# Fitting a minibinder to RNA polymerase sigma-70 factor

The surface that this binder covers on a bacterial RNA polymerase sigma-70 factor is mostly helical, with exposed methionine, valine, leucine and tyrosine side chains bordered by charged ones. The 72-residue minibinder lays its second and third helices across it. Every structure and binding change here is a computer prediction, not an observation.

Target sequence: MFKQHIYISDKKYAFKDIFKDFYASQVMFAIKLIGSKHDAEDLVQDVFMNIWRSKPVFRNEIAFKSYIYLSTRNRCIDFLRKKRPQGDTIESIEHITNEVDFAVKEEAFRILEKAIEKLPNQTKEIMKLSMSGLSIQEIANQLGVSVNTIKTLKLRAYKSLKESYGDVFMMFLVTLLSF

Starting binder: DKLKEIKKVYKKLEKQVEEIKKTKDPKERKKLIRKAQRTLMDNKPLFVSNSSEEISDLFEEIILELLEIIDN

Predicted structure:
Amino acid sequence: MFKQHIYISDKKYAFKDIFKDFYASQVMFAIKLIGSKHDAEDLVQDVFMNIWRSKPVFRNEIAFKSYIYLSTRNRCIDFLRKKRPQGDTIESIEHITNEVDFAVKEEAFRILEKAIEKLPNQTKEIMKLSMSGLSIQEIANQLGVSVNTIKTLKLRAYKSLKESYGDVFMMFLVTLLSF
Amino acid sequence: DKLKEIKKVYKKLEKQVEEIKKTKDPKERKKLIRKAQRTLMDNKPLFVSNSSEEISDLFEEIILELLEIIDN
Repeated sequence: MFKQHIYISDKKYAFKDIFKDFYASQVMFAIKLIGSKHDAEDLVQDVFMNIWRSKPVFRNEIAFKSYIYLSTRNRCIDFLRKKRPQGDTIESIEHITNEVDFAVKEEAFRILEKAIEKLPNQTKEIMKLSMSGLSIQEIANQLGVSVNTIKTLKLRAYKSLKESYGDVFMMFLVTLLSF
Repeated sequence: DKLKEIKKVYKKLEKQVEEIKKTKDPKERKKLIRKAQRTLMDNKPLFVSNSSEEISDLFEEIILELLEIIDN
């Protein structure tokens, strides 16, 4: 039995409890992406083994969830790249990445929805409209403000999210918003 | 030595962002954005294992610039 602990915020969690709470959901997530239960279990086990070895520290649960999401996503992309008959061409890597990101869009947005709950109401509303697929112009029109106002409020929201959830979450945003 | 590696990654991202800014074709622009994302993901351990405020501040500007490019 391992005595390893993971820190999320100020709380210490036994690695076994983290594994128990998140393993099954990450396997289901990976199955959606790669279609193989056996391979999905192996990929997700590797994600948790890396966490066990590196002992990362997370600011909060949202930072932890975004880390696991990105780690599992990246392993699935790598797996699919190795399975392609034509190997690792630039075009095949691009297609695999796009397919994976499209397939996981709803789960990624669920993480973002929780992350924005503490934002002030106006910036939260703007982020929600962006998540719905509205362009900056469409958001500006709907809210009756200038495009520059939307850009300023979005920048403020991004800075607040970085302060709350850290750099890995910001990398998650870069991936999510490039749909 | 670690700082040297971090500065190399920053310069690479800076070059990638400048190339995205110059590119008008939507398909080519999206490919370049994916390339910058890959550079970030390949260097995720630098961000996770290094919670230094100096490292975070160094990359803040380039990450925010990427987010603004993606939104435009």

Each variant is made from the template, the best design so far, and compared with it.

## Helix 2 along the target's V168 and V174

Binder Q37 hydrogen-bonds to the target's S178 and the backbone of V174, while binder I33 grazes S178. What do I33Q and Q37F do to binding? Predicted binding suffers greatly, and no reliable pose emerges. Phenylalanine cannot make the glutamine's hydrogen bonds, which may matter, though either change could be responsible.

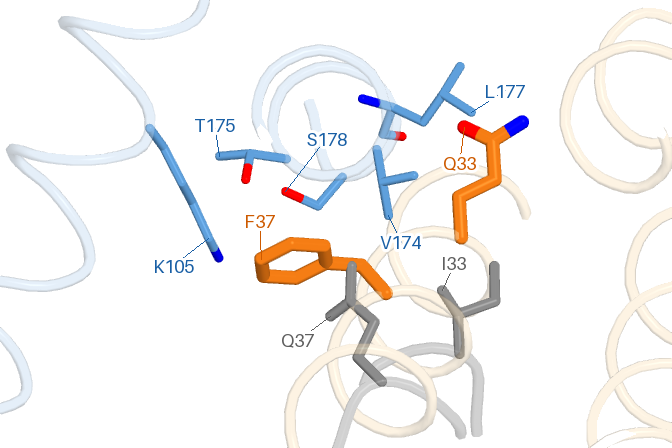
Q37F and I33Q near target V174, T175 and S178, with old side chains gray, new ones orange and target residues blue. Only one of the repeated predictions is pictured each time, with dashes for its possible hydrogen bonds; the discussion ignores those that don't recur across predictions.

Binder K31 skims the target's E91 and E94, and binder V48 rests on its Y67 and V168. Would K31N with V48W loosen the grip? Yes, the modelled grip loosens. The asparagine hydrogen-bonds to E94 and the tryptophan keeps valine's partners, but packing changes elsewhere on helix 2, perhaps to accommodate the large ring.

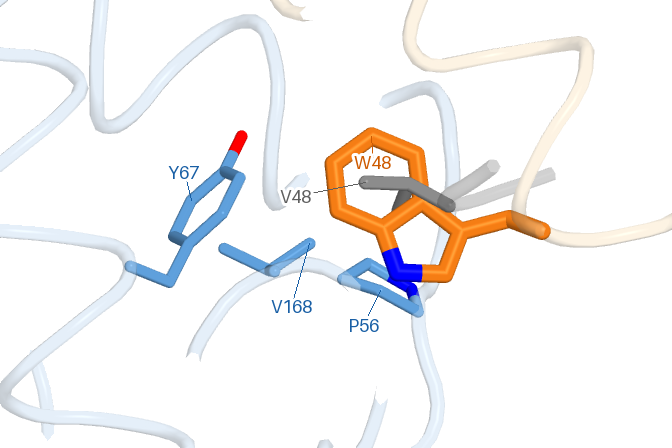
V48W beside target P56, Y67 and V168.

Binder F47 lies against the target's D167 and M171. Does F47M, together with I33F and V48L, cost affinity? No, predicted affinity is about the same, and the template stays. The methionine finds no lasting partner, while the new phenylalanine meets target V174 and S178 and the leucine meets V168 and M171. Gains and losses may cancel.

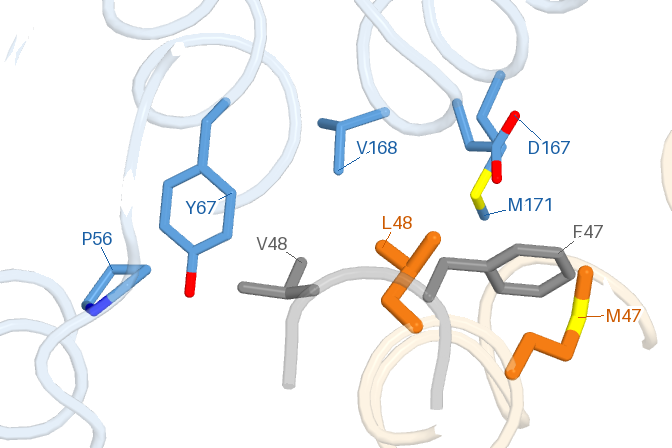
V48L and F47M near target D167, V168 and M171.

## Helix 3 around the target's Y158

Binder L64, L67 and I70 cover a stretch that includes the target's L155, Y158, V174 and L177. Do L64V, L67Y and I70K make the binder less sticky? Yes, far less in the prediction, which yields no dependable pose. A charge and a bulky polar ring plausibly suit this greasy stretch poorly.

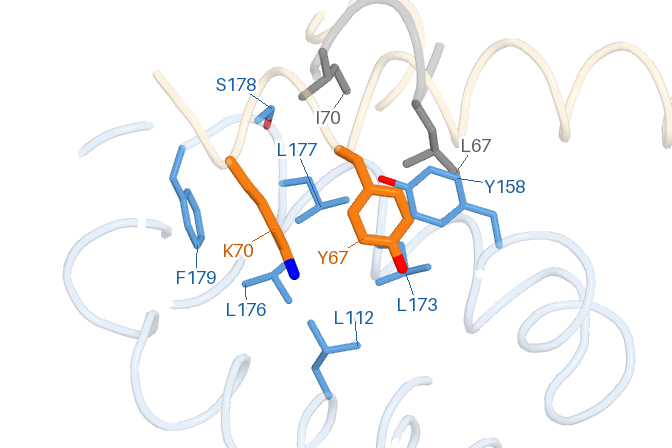
L67Y and I70K, laid onto the earlier design's pose, near target Y158, L173 and L177.

Binder E60 forms a salt bridge with the target's K162, near binder L64 on target L155, Y158 and K159. If only improvements are worth making, does K31R with E60R and L64F qualify? It doesn't; computed binding goes down. Binder R31 has no steady partner, F64 touches target Y158 and K162, and R60 sits against that lysine. Replacing attraction with like charges probably contributes.

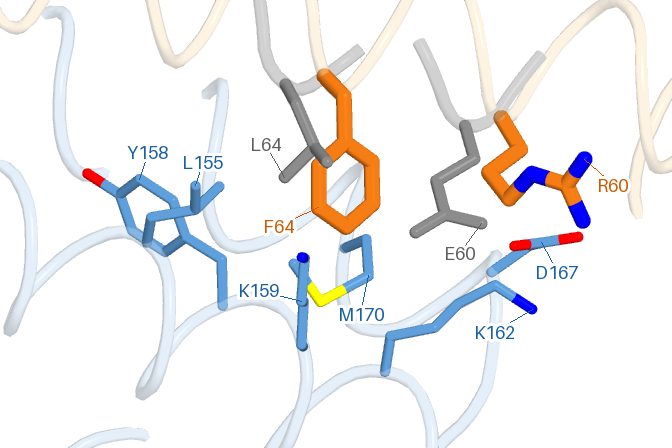
L64F and E60R beside target Y158, K159 and K162.

Binder D71 pairs with the target's K154 and hydrogen-bonds to Y158, while binder I70 covers target V174, L177 and S178. How do I70K and D71W affect binding? The predicted effect is very unfavourable, with no trustworthy pose. Lysine at position 70 is again a suspect, though it is never tested alone.

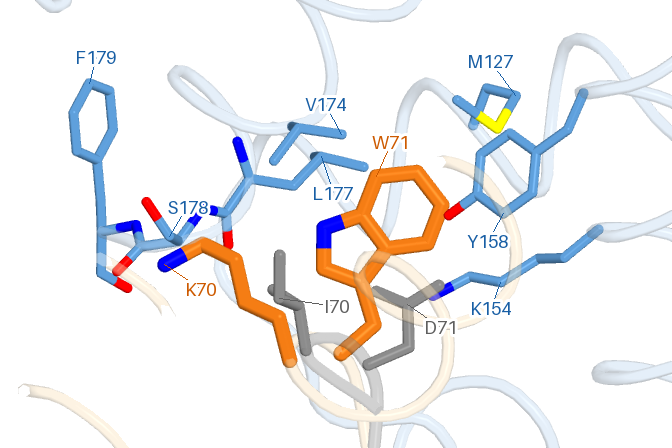
D71W and I70K, laid onto the earlier design's pose, near target K154, Y158 and L177.

## Around the target's Y67 and D167

Binder K44 hydrogen-bonds to the target's S71 and touches M171, and binder E60 holds its salt bridge to target K162. Would K44F with E60S lose grip? No, the modelled grip tightens, and this variant becomes the template. The phenylalanine nestles among target Y67, L70, V168 and M171, while the serine hydrogen-bonds to K162 and D167. Filling a hydrophobic hollow is a likely benefit, although the serine may share the credit.

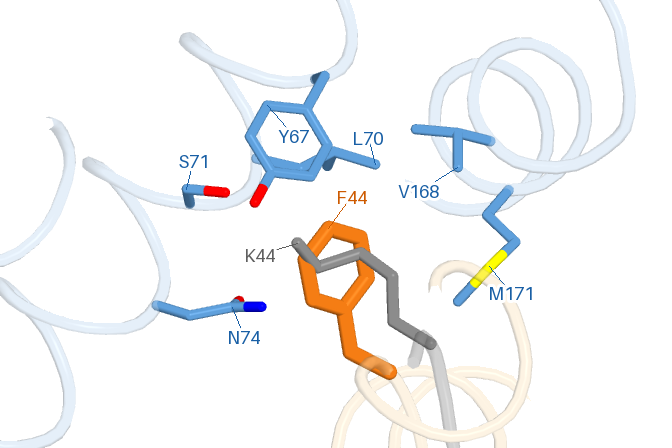
K44F among target Y67, L70, V168 and M171.

Binder S49 has no regular partner, whereas S56 hydrogen-bonds to the target's K162 and D167. Do S49N and S56K lose affinity? No, predicted affinity rises, and both changes join the template. The asparagine hydrogen-bonds to target Y67, and the lysine only brushes D167. That new bond and others along helix 2 may outweigh those surrendered.

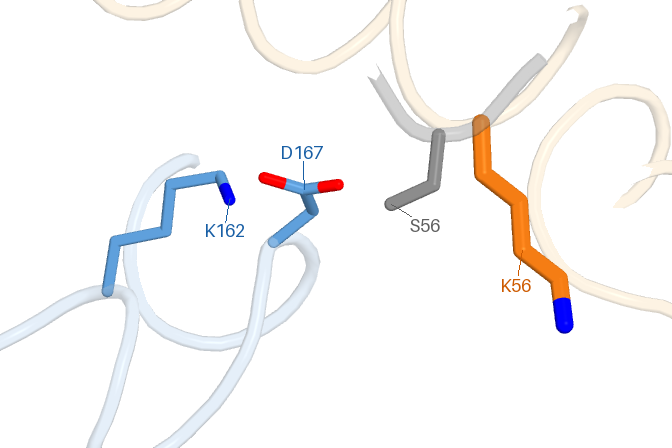
S56K near target K162 and D167.

## Both helices across the target's M171

Binder Q37 hydrogen-bonds to the target's D101 and T175, binder I63 lies on its D167, M170 and M171, and binder D71 pairs with its K154. Do Q37N, I63V and D71Q qualify as an improvement? They don't; computed binding is flat. The asparagine keeps the T175 bond, the valine keeps both methionines, and the glutamine hydrogen-bonds to target S130 and K154. Similar side chains seem to do similar work.

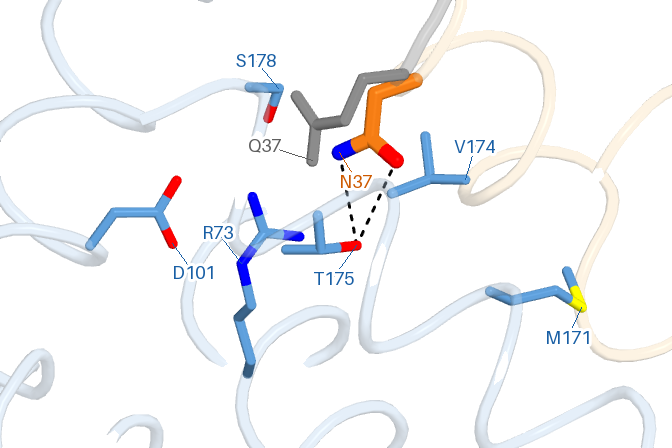
Q37N near target D101, V174, T175 and S178.

Binder D42 makes a salt bridge with the target's R73. Binder L64 and L67 share target Y158, with L67 also reaching L173 and V174. What is the effect of D42Y, L64F and L67I? Predicted binding suffers badly. The tyrosine has no stable contact, although both new helix 3 residues still meet Y158 and its neighbours. The lost bridge or the altered shapes could be responsible.

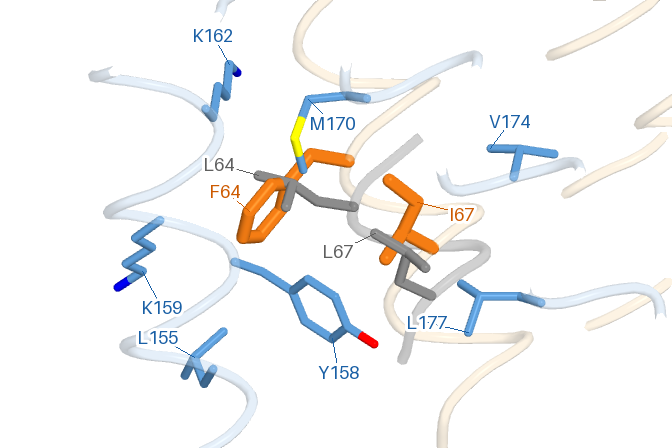
L67I and L64F near target L155, Y158 and V174.

Binder L40 grazes the target's M171, and binder F59 leans on its D167 and M171. Would L40A with F59I weaken the grip? Yes, it is expected to loosen. The alanine touches M171, but the isoleucine loses steady contact, suggesting that the ring's reach is useful.

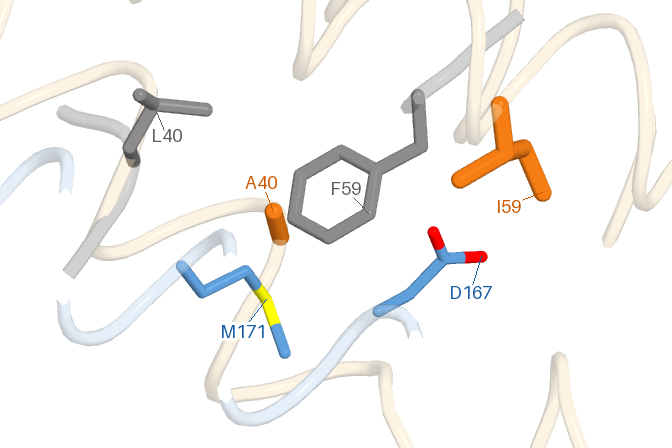
F59I and L40A beside target D167 and M171.

Binder R34 hydrogen-bonds to the target's N98 and touches S178 and F179. Binder L40 still grazes target M171, and binder D71 still bridges to target K154. Do R34W, L40F and D71Y leave the binder less sticky? No, it is predicted to be stickier, and all three enter the template.

The pose shifts. The tryptophan settles on target N74, I77 and I93, the phenylalanine on D167, V168 and M171, and the tyrosine on I136, K154 and Y158. Broad rings probably bury more surface, but none can be credited alone.

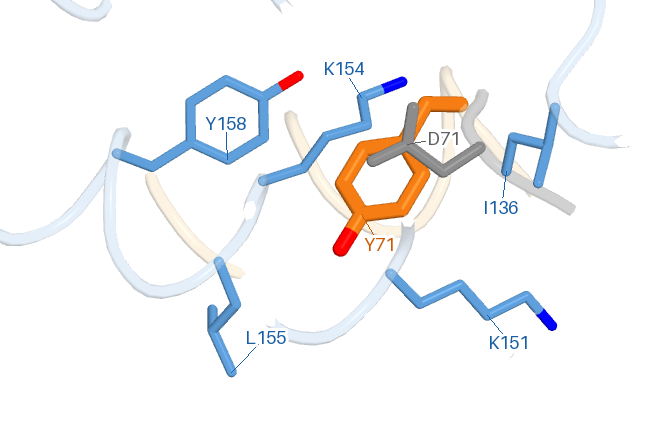
D71Y beside target I136, K154 and Y158.

## The patches at the target's V168 and Y158

Binder M41 sits among the target's Y67, L70 and V168, and binder L67 among its Y158, M170, L173 and V174. Do M41A and L67F cost affinity? Yes, the computed loss is large, with no convincing pose. Alanine may leave a cavity, though this pair cannot separate the two changes.

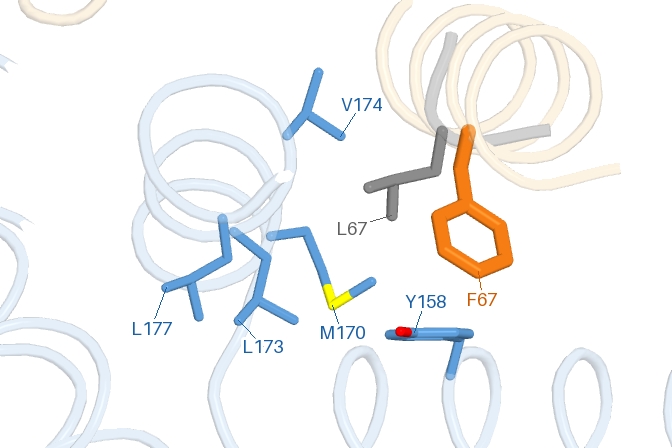
L67F near target Y158, M170, L173 and V174.

Binder P45 rests on the target's S54 and P56, one turn from binder M41 and its hydrophobic partners. Does M41A with P45E earn a place among the improvements? It doesn't; predicted binding falls steeply. In a shifted pose, the glutamate bonds to target S71 and R75, while the alanine offers only a backbone hydrogen bond to N74. These polar contacts apparently cannot replace the lost packing.

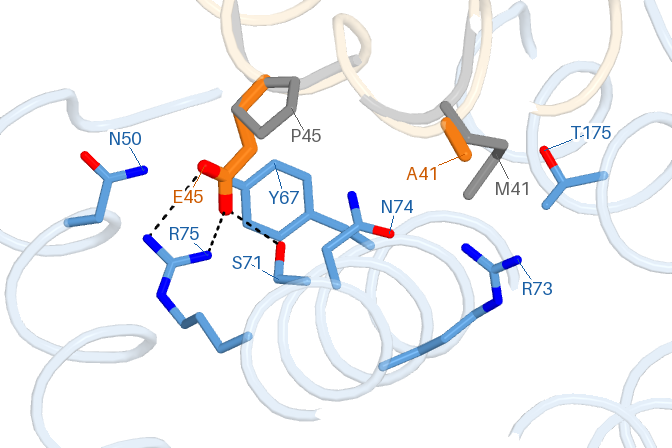
M41A and P45E near target S71, N74 and R75, with the old binder laid onto the new pose.

Binder F40 spans the target's D167, V168 and M171, and binder L67 lies between its Y158 and V174. How does binding respond to F40L and L67F? Very unfavourably, in the prediction. The pose moves and the leucine retains only M171, while the new ring touches target K154, Y158, L173 and V174. Reduced coverage at position 40 is a plausible cause.

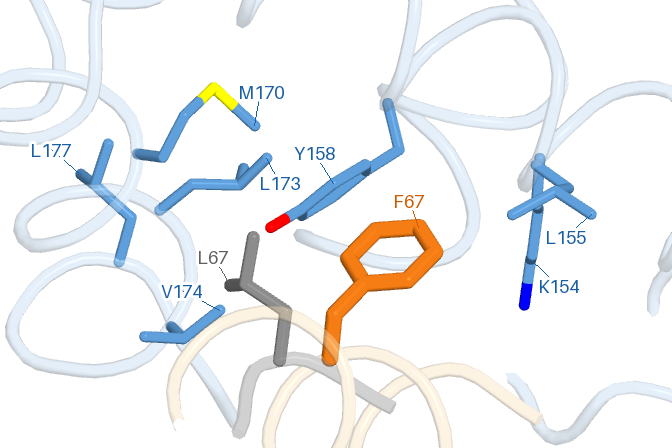
L67F near target K154, Y158, L173 and V174.

Binder K27 touches the target's E94. Would K27E, with F40L again removing the ring from target D167 and V168, loosen the grip? Yes, the modelled grip loosens sharply. The glutamate loses contact, perhaps repelled by E94, and the leuc again reaches only target M171. Two large losses now implicate F40L without isolating it.

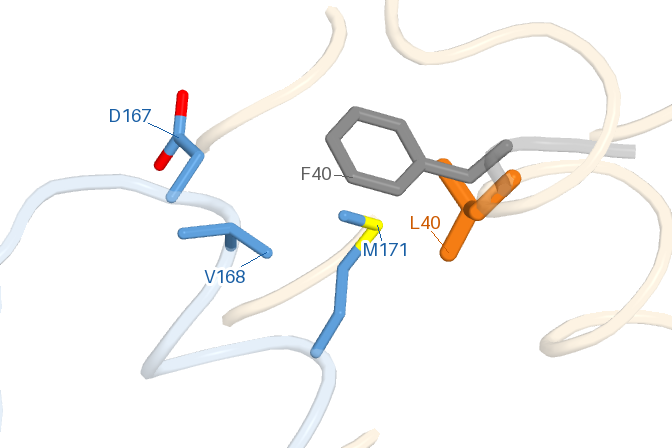
F40L beside target D167, V168 and M171.

Binder F47 now only brushes the target's D167, while binder L67 remains between its Y158 and V174. Do F47I and L67F lose affinity? No, predicted affinity is roughly preserved, and the template stays. The isoleucine makes no lasting contact, and the phenylalanine keeps leucine's partners and adds target L177. This suggests that the earlier losses with L67F owe more to M41A and F40L.

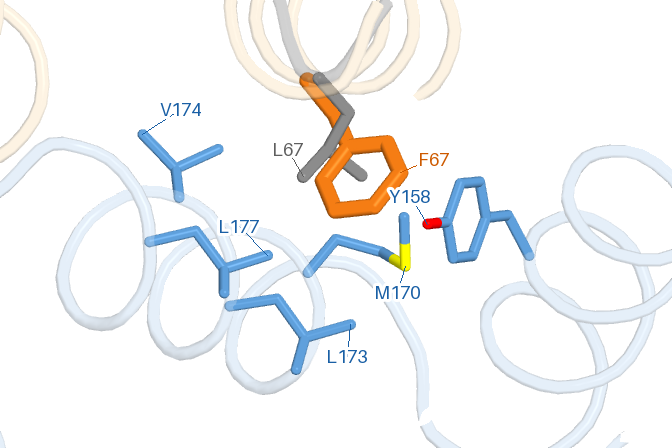
L67F among target Y158, M170, V174 and L177.

Binder W34 covers the target's N74, I77 and I93, and binder M41 its Y67, L70 and V168. Do W34K and M41R make the binder less sticky? Yes, it is predicted to be much less so, and no credible pose remains. Both changes put charges into largely nonpolar sites, which is probably costly.

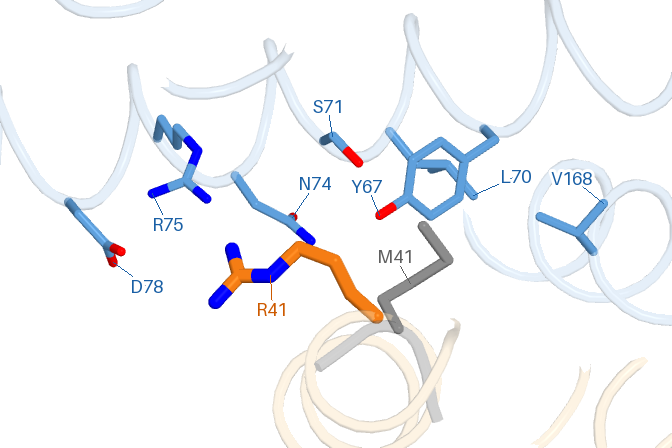
M41R, laid onto the earlier design's pose, near target Y67, L70 and V168.

## The whole interface

The best design carries R34W, L40F, K44F, S49N, S56K, E60S and D71Y. It has a confidently modelled interface and is predicted to bind far better than the start.

Final binder: DKLKEIKKVYKKLEKQVEEIKKTKDPKERKKLIWKAQRTFMDNFPLFVNNSSEEIKDLFSEIILELLEIIYN

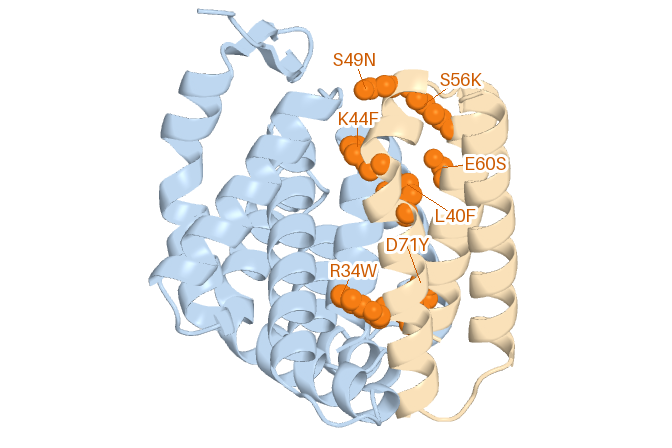
The final complex, with the target pale blue, the binder pale orange and side chains that differ from the start as orange spheres.

The predictions favor large hydrophobic side chains on helix 2. Binder F40, M41 and F44 cover the target's Y67, V168 and M171, and binder W34 covers its I77 and I93. On helix 3, nonpolar I63, L64, L67 and I70 line the target from L155 to L177, with binder Y71 against target K154 and Y158. Small polar residues suit the edges, where binder N49 bonds to the target's backbone at S54, K55 and V57, and binder S60 to its D167.

Binder position 47 appears forgiving, and position 67 can accept phenylalanine. Although the changes always come in groups, the predictions argue against shrinking binder F40 or M41, placing arginine beside target K162, or putting positive charge at binder positions 41 and 70.